Mutating a minibinder against a predicted N-formylglutamate amidohydrolase

The target was a predicted N-formylglutamate amidohydrolase from Pseudomonadota, possibly a single domain of it.

Target sequence: MVLSDDDAVNVRVSRGEAGSAIVLVCEHASAHIPAALNDLGATPEALRSHVAWDPGAMAVAEHLSQALDAVLVSATVSRLVYDCNRPPTAPDAMPARSEAYELPGNRDLSDAARQARVARYYTPFRDRLAAEVARRSEAIVITVHSFTPVFHGVVRDVEIGILHDSDSRLADAMLQVAGGHDVRRNVPYGPEDGVTHTLREHAIRHGHLNVMIEVRNDLIADAASQAAMAQTLTGWISRALESLGVAACRA

Starting binder: SDDEDDREYQRQLAEMTAQFNRQYAEFLARNPGNGRDARRARKEFLAQIRRADQEFKREWRERRR

Predicted starting complex, target first:
């Protein structure tokens, strides 16, 4: 018997045979909500919006994966179902509301329902990402995200955020080589916003180089812009690693 | 009460933000490309959003005074 695609595991690995020490991650790659969850009771507008996923981020990550010969680990369901960049104890891992949008399917979840979400959507992602990181003795974890130009009414002029938690080595190096854009450290988000879980869980605890990249989503709204941004980021990542004395591994 | 005012402020701010994002997405669909005219139009559109946000927040600060 063939089950529906909605029964698929919440993790995809692209370029699994890639030789680079770089492990690319895109936790908010998809807006898909499994049919069994009945859209979480959300409106069509919410499901199409940036609250459900990071528009353009997966396309940029795919280009980076090809350019850097790096494995890419991505989530296949919406962050609204389970945000894989949050630990299970985080109140916003399965949010009842995101910005203006109510998510009734996440309201008042029982402990059992919450554990079922974790087991089905988070654990497979966590474990597969950990396995890919473990295949490299000195992995380099780079997460790829996008953000809206307008948030809480504020127009955000920052174009690219280079985000980090306690280990700023790769972020520092990238900030030294970045140019041609409004690039800022830990803007629009930083560790105080609870957005660095993947970096902490998969890189920092093991001493691996790491960084989280946030691109303003109006800059990557079409295929040409996505490719151009990936080319820019490839250059910054390569030069940053070179400045740290880390060979750009291609095998 | 102050708590009720804070909740209403946050609700209105969230609704206004969603409206800004919807309006900007529609604008981007009408103004494709990355040419000089498109970039100028985007900057001007975002400047209008910035002014509307500033006015909204100023009005709320005056109410709370």
């Amino acid at each position: 018997m063939v089950l529906s695609d909605d029964d698929a595991v919440n993790v995809r690995v692209s370029r699994g045979e890639a030789g680079s020490a770089i492990v690319l991650v895109c936790e908010h790659a998809s807006a898909h909500i499994p049919a069994a969850l009945n859209d979480l009771g959300a409106t069509p507008e919410a499901l199409r919006s940036h609250v459900a996923w990071d528009p353009g981020a997966m396309a940029v990550a795919e280009h980076l994966s090809q350019a850097l010969d790096a494995v890419l680990v991505s989530a296949t369901v919406s962050r609204l179902v389970y945000d894989c960049n949050r630990p299970p104890t985080a109140p916003d891992a399965m949010p009842a509301r995101s910005e203006a949008y109510e998510l009734p399917g996440n309201r008042d979840l029982s402990d059992a329902a919450r554990q079922a979400r974790v087991a089905r959507y988070y654990t497979p992602f966590r474990d597969r990402l950990a396995a890919e990181v473990a295949r490299r003795s000195e992995a380099i974890v780079i997460t790829v995200h996008s953000f809206t130009p307008v948030f809480h009414g504020v127009v955000r002029d920052v174009e690219i955020g280079i985000l980090h938690d306690s280990d700023s080595r790769l972020a520092d190096a990238m900030l030294q080589v970045a140019g041609g854009h409004d690039v800022r450290r830990n803007v629009p988000y930083g560790p105080e916003d609870g957005v660095t879980h993947t970096l902490r869980e998969h890189a920092i605890r093991h001493g691996h180089l790491n960084v989280m990249i946030e691109v303003r989503n109006d800059l990557i709204a079409d295929a040409a812009s996505q490719a151009a941004m990936a080319q820019t980021l490839t250059g910054w990542i390569s030069r940053a690693l070179e400045s740290l004395g880390v060979a750009a591994c291609r095998a | 009460s102050d708590d009720e005012d804070d909740r209403e402020y946050q609700r209105q701010l969230a609704e206004m933000t969603a409206q800004f994002n919807r309006q900007y997405a529609e604008f981007l669909a009408r103004n494709p490309g990355n040419g000089r005219d498109a970039r100028r139009a985007r900057k001007e559109f975002l400047a209008q959003i910035r002014r509307a946000d500033q006015e909204f927040k100023r009005e709320w600060r005056e109410r709370r005074r």

Nothing was measured in the lab, so every structure and every effect described here is a computational prediction.

Trial 1, Tyr24→Met/Leu28→Gln/Leu46→Met, was predicted to be neutral. On the binder's first helix, Met24 still packed against the target's Pro149 and Asp218 but lost the tyrosine's hydrogen bond to Asp218, while Gln28 gained one to that residue's backbone. On the second helix, Met46 kept contact with target Val155 and also reached Arg216. Gains and losses may have cancelled, and the starting design remained the parent.

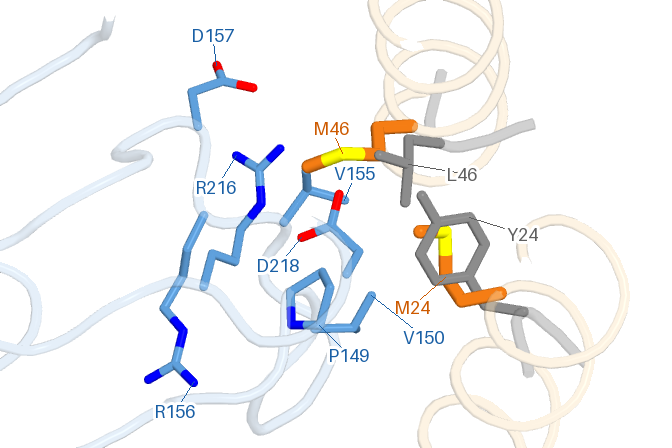
Leu46→Met and Tyr24→Met near target Pro149, Val155, Arg216 and Asp218, with old side chains gray, new ones orange and target residues blue. Only one of the repeated predictions is pictured each time, with dashes for its possible hydrogen bonds; the text counts only contacts that most of the models share.

Trial 2, Glu15→Val/Asn21→Val/Leu46→Tyr, was predicted to be strongly deleterious. No reliable bound arrangement emerged, leaving only the old contacts to reason from. Asn21 had hydrogen-bonded to the backbone of target Val150, which a valine side chain cannot do, and tyrosine may have crowded the spot where Leu46 met target Val155. Glu15 had only grazed target Ala100.

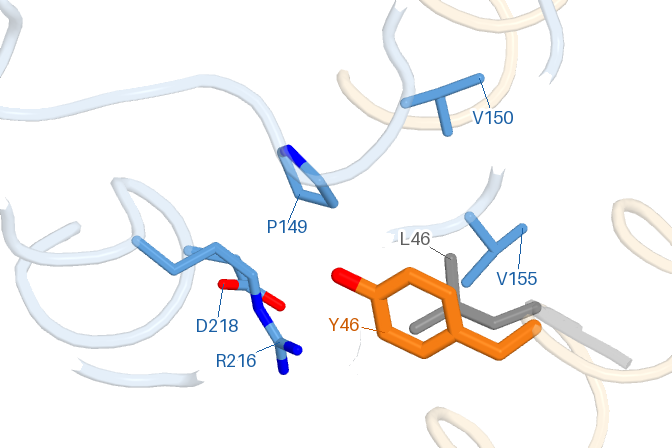
Leu46→Tyr, overlaid on the parent's pose, near target Pro149, Val155 and Asp218.

Trial 3 combined Ala14→Leu/Phe20→Ile/Arg50→Tyr, and the predicted effect was strongly deleterious. Leu14 extended alanine's contact with target Ala100 to Glu99 and His152, and Ile20 stayed on target Val150. Tyr50 kept target Val155 but gave up the salt bridge to Asp157, and binder Lys57 lost its hydrogen bond to the target's His152 backbone. Extra bulk at 14 might have shifted the helix, but no single mutation could be blamed.

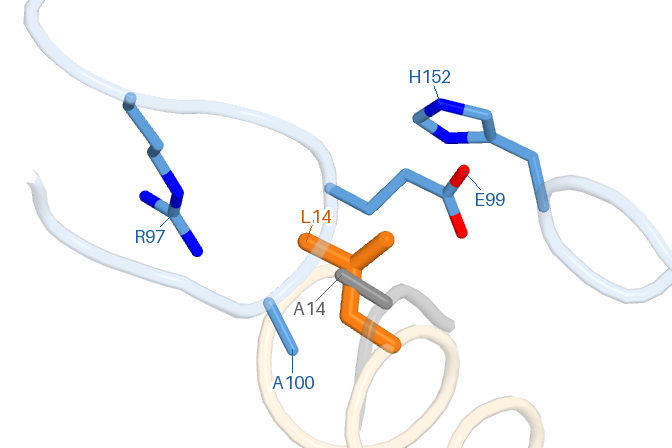
Ala14→Leu beside target Glu99, Ala100 and His152.

In trial 4, Asp53→Met alone was predicted to be beneficial. Both side chains lay against target Gly153 from the second helix. Glycine leaves its backbone exposed, and covering it with a nonpolar group probably costs less than partly burying a carboxylate. Binder Leu13 also gained contact with target Gly153, and Leu46 with target Pro149, although Phe20 loosened from target Val150. This variant became the parent.

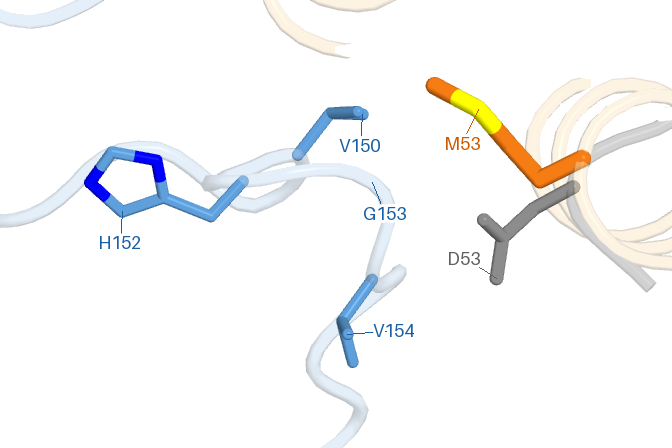
Asp53→Met beside target His152, Gly153 and Val154.

Trial 5, Glu15→Leu/Leu46→Gln, came out neutral in the prediction and was not kept. Leu15 only brushed target Ala100, as glutamate had. Gln46 lost target Pro149 but still packed on Val155, suggesting that a polar side chain of sufficient length could stand in for leucine.

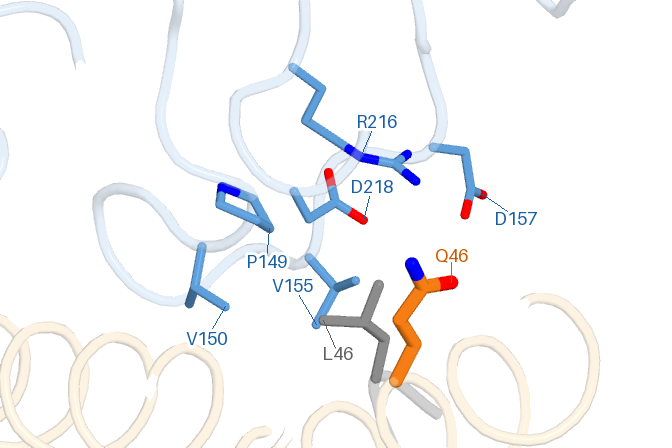
Leu46→Gln near target Pro149, Val155 and Arg216.

Trial 6, Arg22→Ala/Leu46→Tyr/Ile49→Val, was predicted to be deleterious. Ala22 gave up the salt bridge to target Glu45, and the smaller Val49 still touched target Val150 and Val155. Tyr46 kept leucine's contacts, reached target Arg216 and hydrogen-bonded to Asp218. Meanwhile, binder Leu13 and Lys57 both lost their interactions with target Gly153, so the ring may have gained its contacts at the expense of the fit elsewhere, though its effect was not isolated.

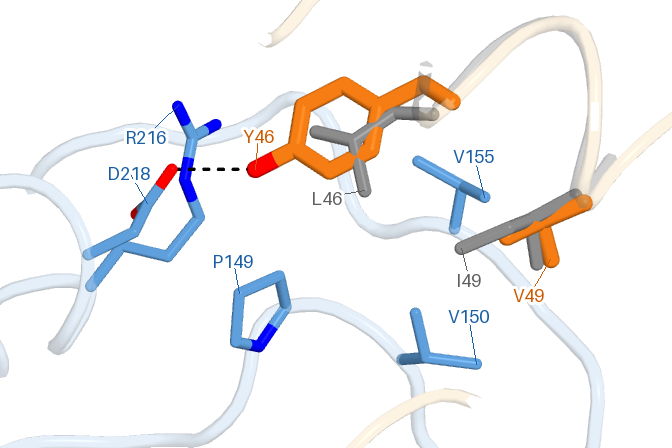
Leu46→Tyr and Ile49→Val near target Val150, Val155, Arg216 and Asp218.

For trial 7, Ala14→Asp/Glu15→Val/Arg50→Leu, the prediction was neutral, and the parent stood. Asp14 touched the target's Glu99 and Ala100 and hydrogen-bonded to His152, while Val15 stayed peripheral. Leu50 retained target Val155 without the Asp157 salt bridge. That bridge thus looked dispensable, unless the new hydrogen bond compensated, and its loss seemed an unlikely sole explanation for trial 3.

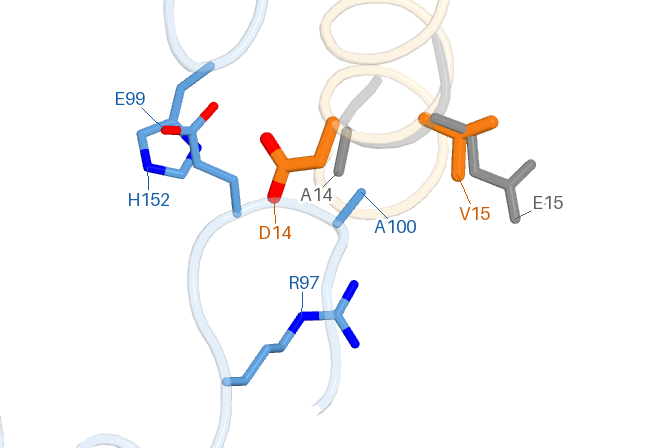
Ala14→Asp and Glu15→Val near target Glu99, Ala100 and His152.

Trial 8, Leu13→Asp/Thr17→Leu/Leu28→Glu, was predicted to be severely deleterious. The complex could not be modelled with confidence. In the parent, Leu13 covered target His152 and Gly153, Thr17 packed on target Val150 and Phe151 while hydrogen-bonding to the Gly153 backbone, and Leu28 rested on target Asp218. The mutations put a charge at a packing site, replaced a hydroxyl with nonpolar bulk, and set one acid beside another. Any of these could have contributed.

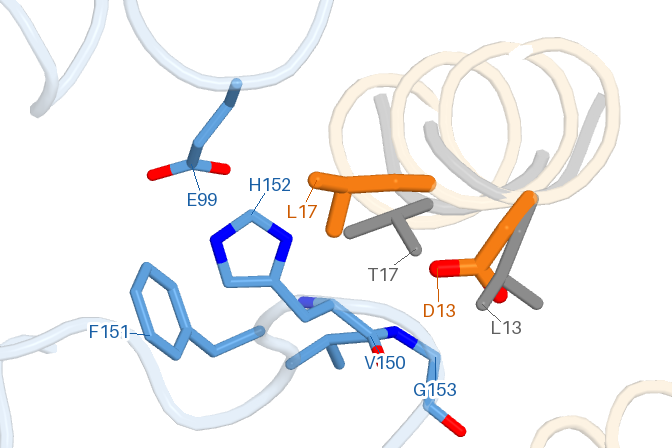
Thr17→Leu and Leu13→Asp, overlaid on the parent's pose, near target Val150, Phe151, His152 and Gly153.

Trial 9 made only Leu46→Val, which was predicted to be deleterious. Valine lost target Pro149 and hardly reached Val155. Binder Asn34 and Arg42 also lost contacts around target Asp218, Leu219 and Ser225, despite some new packing by Asn21 and Leu28. Since glutamine and methionine had been tolerated at 46, the likely problem was valine's short reach.

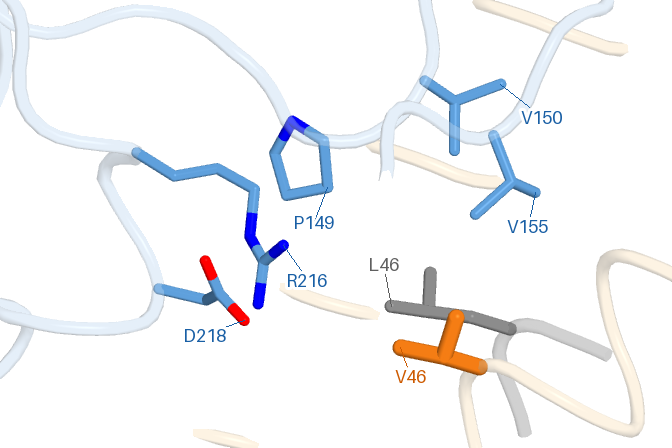
Leu46→Val near target Pro149, Val150 and Val155.

Trial 10, Gln54→Glu, was neutral by prediction and was left behind. Neither side chain made steady contact with the target, so the added charge on the second helix presumably faced solvent.

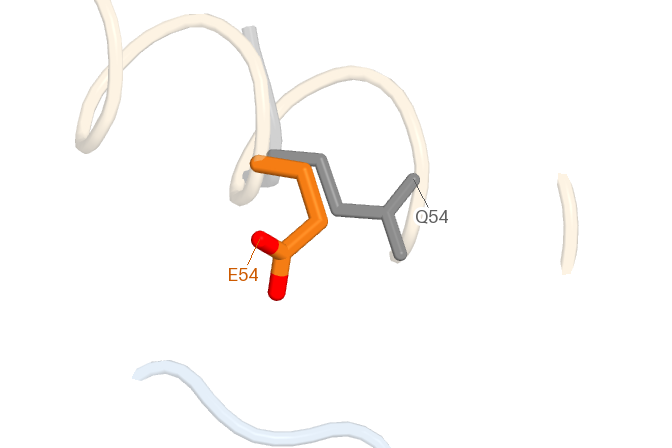
Gln54→Glu, with no target residue close enough to be drawn.

Trial 11, Thr17→Ser/Ala18→Leu/Arg64→His, was predicted to be beneficial. Ser17 preserved threonine's packing and its hydrogen bond to the target's Gly153 backbone, and added another to the His152 backbone. Dropping the methyl group may have let the hydroxyl settle closer to the loop. Leu18 packed on target Glu99, Ala100 and Tyr101, a patch alanine had scarcely reached, while position 64 stayed clear of the target. Binder Asn34 and Arg42 lost their contacts here too, so those were probably not essential. All three mutations passed into the new parent, their separate contributions unresolved.

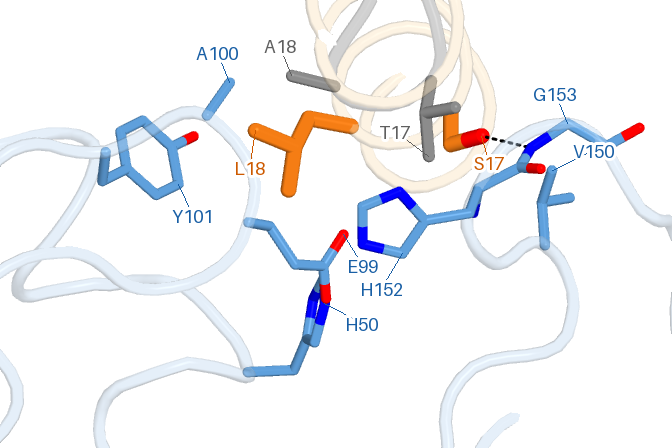
Thr17→Ser and Ala18→Leu near target Glu99, Ala100, Tyr101, His152 and Gly153.

Trial 12 paired Asp6→Glu/Met53→Leu, with a beneficial predicted effect. Position 6 had no steady target contact before or after, and Leu53 packed on target Gly153 just as methionine had. The contacts did not explain the gain, although the less flexible leucine might cover that backbone more steadily. Both mutations were carried forward.

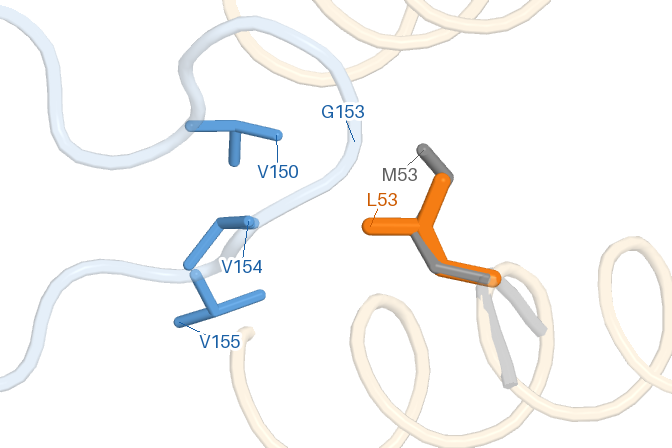
Met53→Leu beside target Gly153, Val154 and Val155.

Trial 13, Phe20→Ser/Arg22→Ala/Phe45→Tyr, was predicted to be neutral and left the parent in place. Position 20 only skimmed target Val150 with either side chain, and binder position 45 made no steady target contact. Ala22 again removed the salt bridge to target Glu45, now without apparent cost, which shifted suspicion in trial 6 toward Tyr46 or Val49.

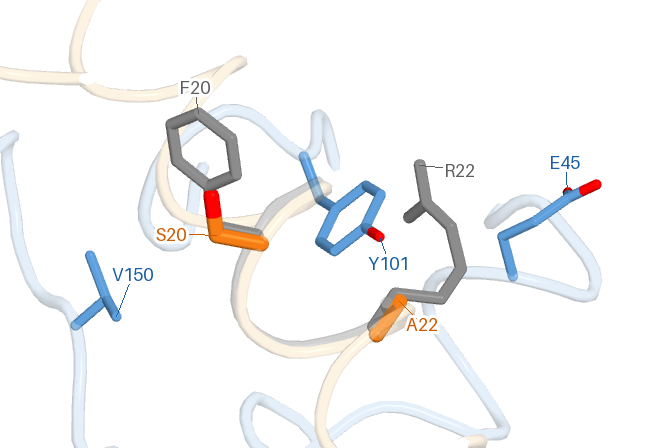
Arg22→Ala and Phe20→Ser near target Glu45, Tyr101 and Val150.

Trial 14, the reversion Leu53→Met, was predicted to be deleterious. Methionine still lay on target Gly153, and binder Leu13 even gained contact with target His152, so the contacts offered no clear reason. This single mutation did isolate a preference for leucine, supporting it as the useful change in trial 12.

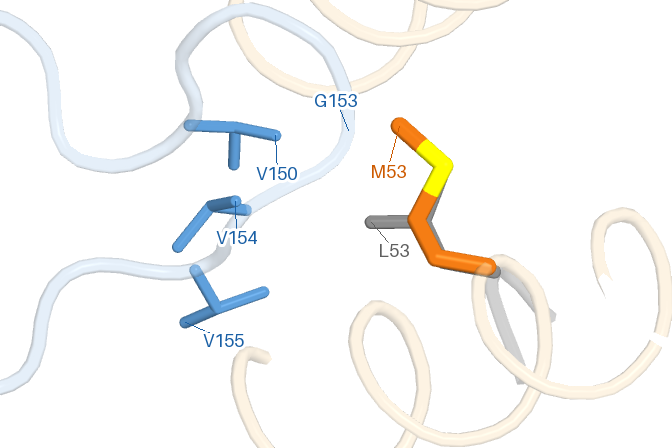
Leu53→Met beside target Gly153, Val154 and Val155.

In trial 15, Glu15→Leu/Arg22→Lys had a neutral predicted effect and was not adopted. Leu15 now packed on target Ala100, which glutamate had only grazed. Lys22 kept the positive charge but traded arginine's salt bridge for a glancing contact with target Glu45. Both positions seemed to belong to the tolerant rim of the interface.

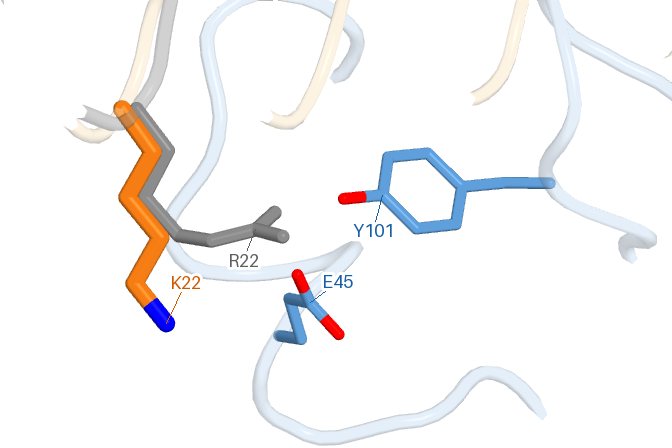
Arg22→Lys near target Glu45 and Tyr101.

Trial 16, Leu18→Asp, was predicted to be neutral, so leucine stayed. Aspartate lost the packing on target Glu99 and Ala100 but still touched Tyr101 and hydrogen-bonded to it, while binder Arg22 lost its salt bridge. Either this site accepted a polar bond in place of nonpolar packing, or Ser17 had supplied much of the gain in trial 11.

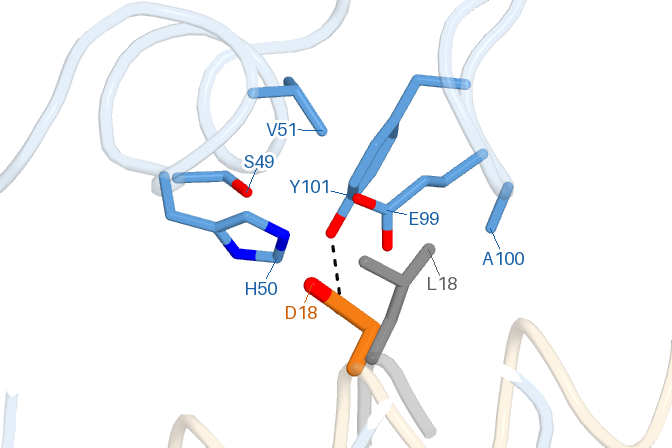
Leu18→Asp near target Glu99, Ala100 and Tyr101.

The best design overall was the one from trial 12, carrying Asp6→Glu/Thr17→Ser/Ala18→Leu/Asp53→Leu/Arg64→His. Its interface was modelled with confidence and was predicted to be far better than the starting one.

Final binder: SDDEDEREYQRQLAEMSLQFNRQYAEFLARNPGNGRDARRARKEFLAQIRRALQEFKREWRERHR

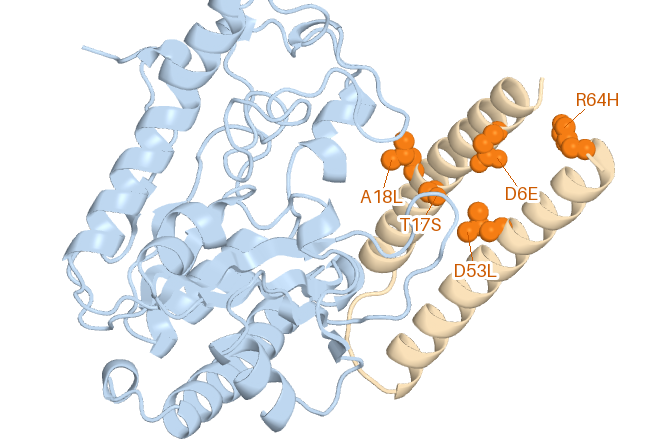
The whole final complex, with the target pale blue, the binder pale orange and side chains that differ from the start as orange spheres.

The predictions favor a binder that holds the target's Pro149 to Val155 loop with both helices. The clearest preference was at binder position 53, over target Gly153, where methionine beat aspartate and leucine beat methionine. Position 46 seemed to need enough reach to meet target Val155, as leucine, methionine and glutamine had. The best design also bonded to the loop's backbone through small polar side chains at 17 and 21 and through Lys57, and packed Leu13 and Ile49 against it, though none of these was tested alone.

Around that core, the predictions were permissive. Position 18 took leucine or aspartate against target Tyr101, positions 15 and 54 tolerated changes of charge, and the salt bridges from binder Arg22 and Arg50 appeared optional. Tyr24 and Leu28 covered target Asp218, with methionine and glutamine an acceptable alternative. The predictions argue against valine at 46 and aspartate at 53. More tentatively, because these appeared only in combinations, they discourage tyrosine at 46 or 50, leucine at 14, isoleucine at 20, valine at 49, acids at 13 or 28, and nonpolar replacements for the hydrogen-bonding side chains at 17 and 21.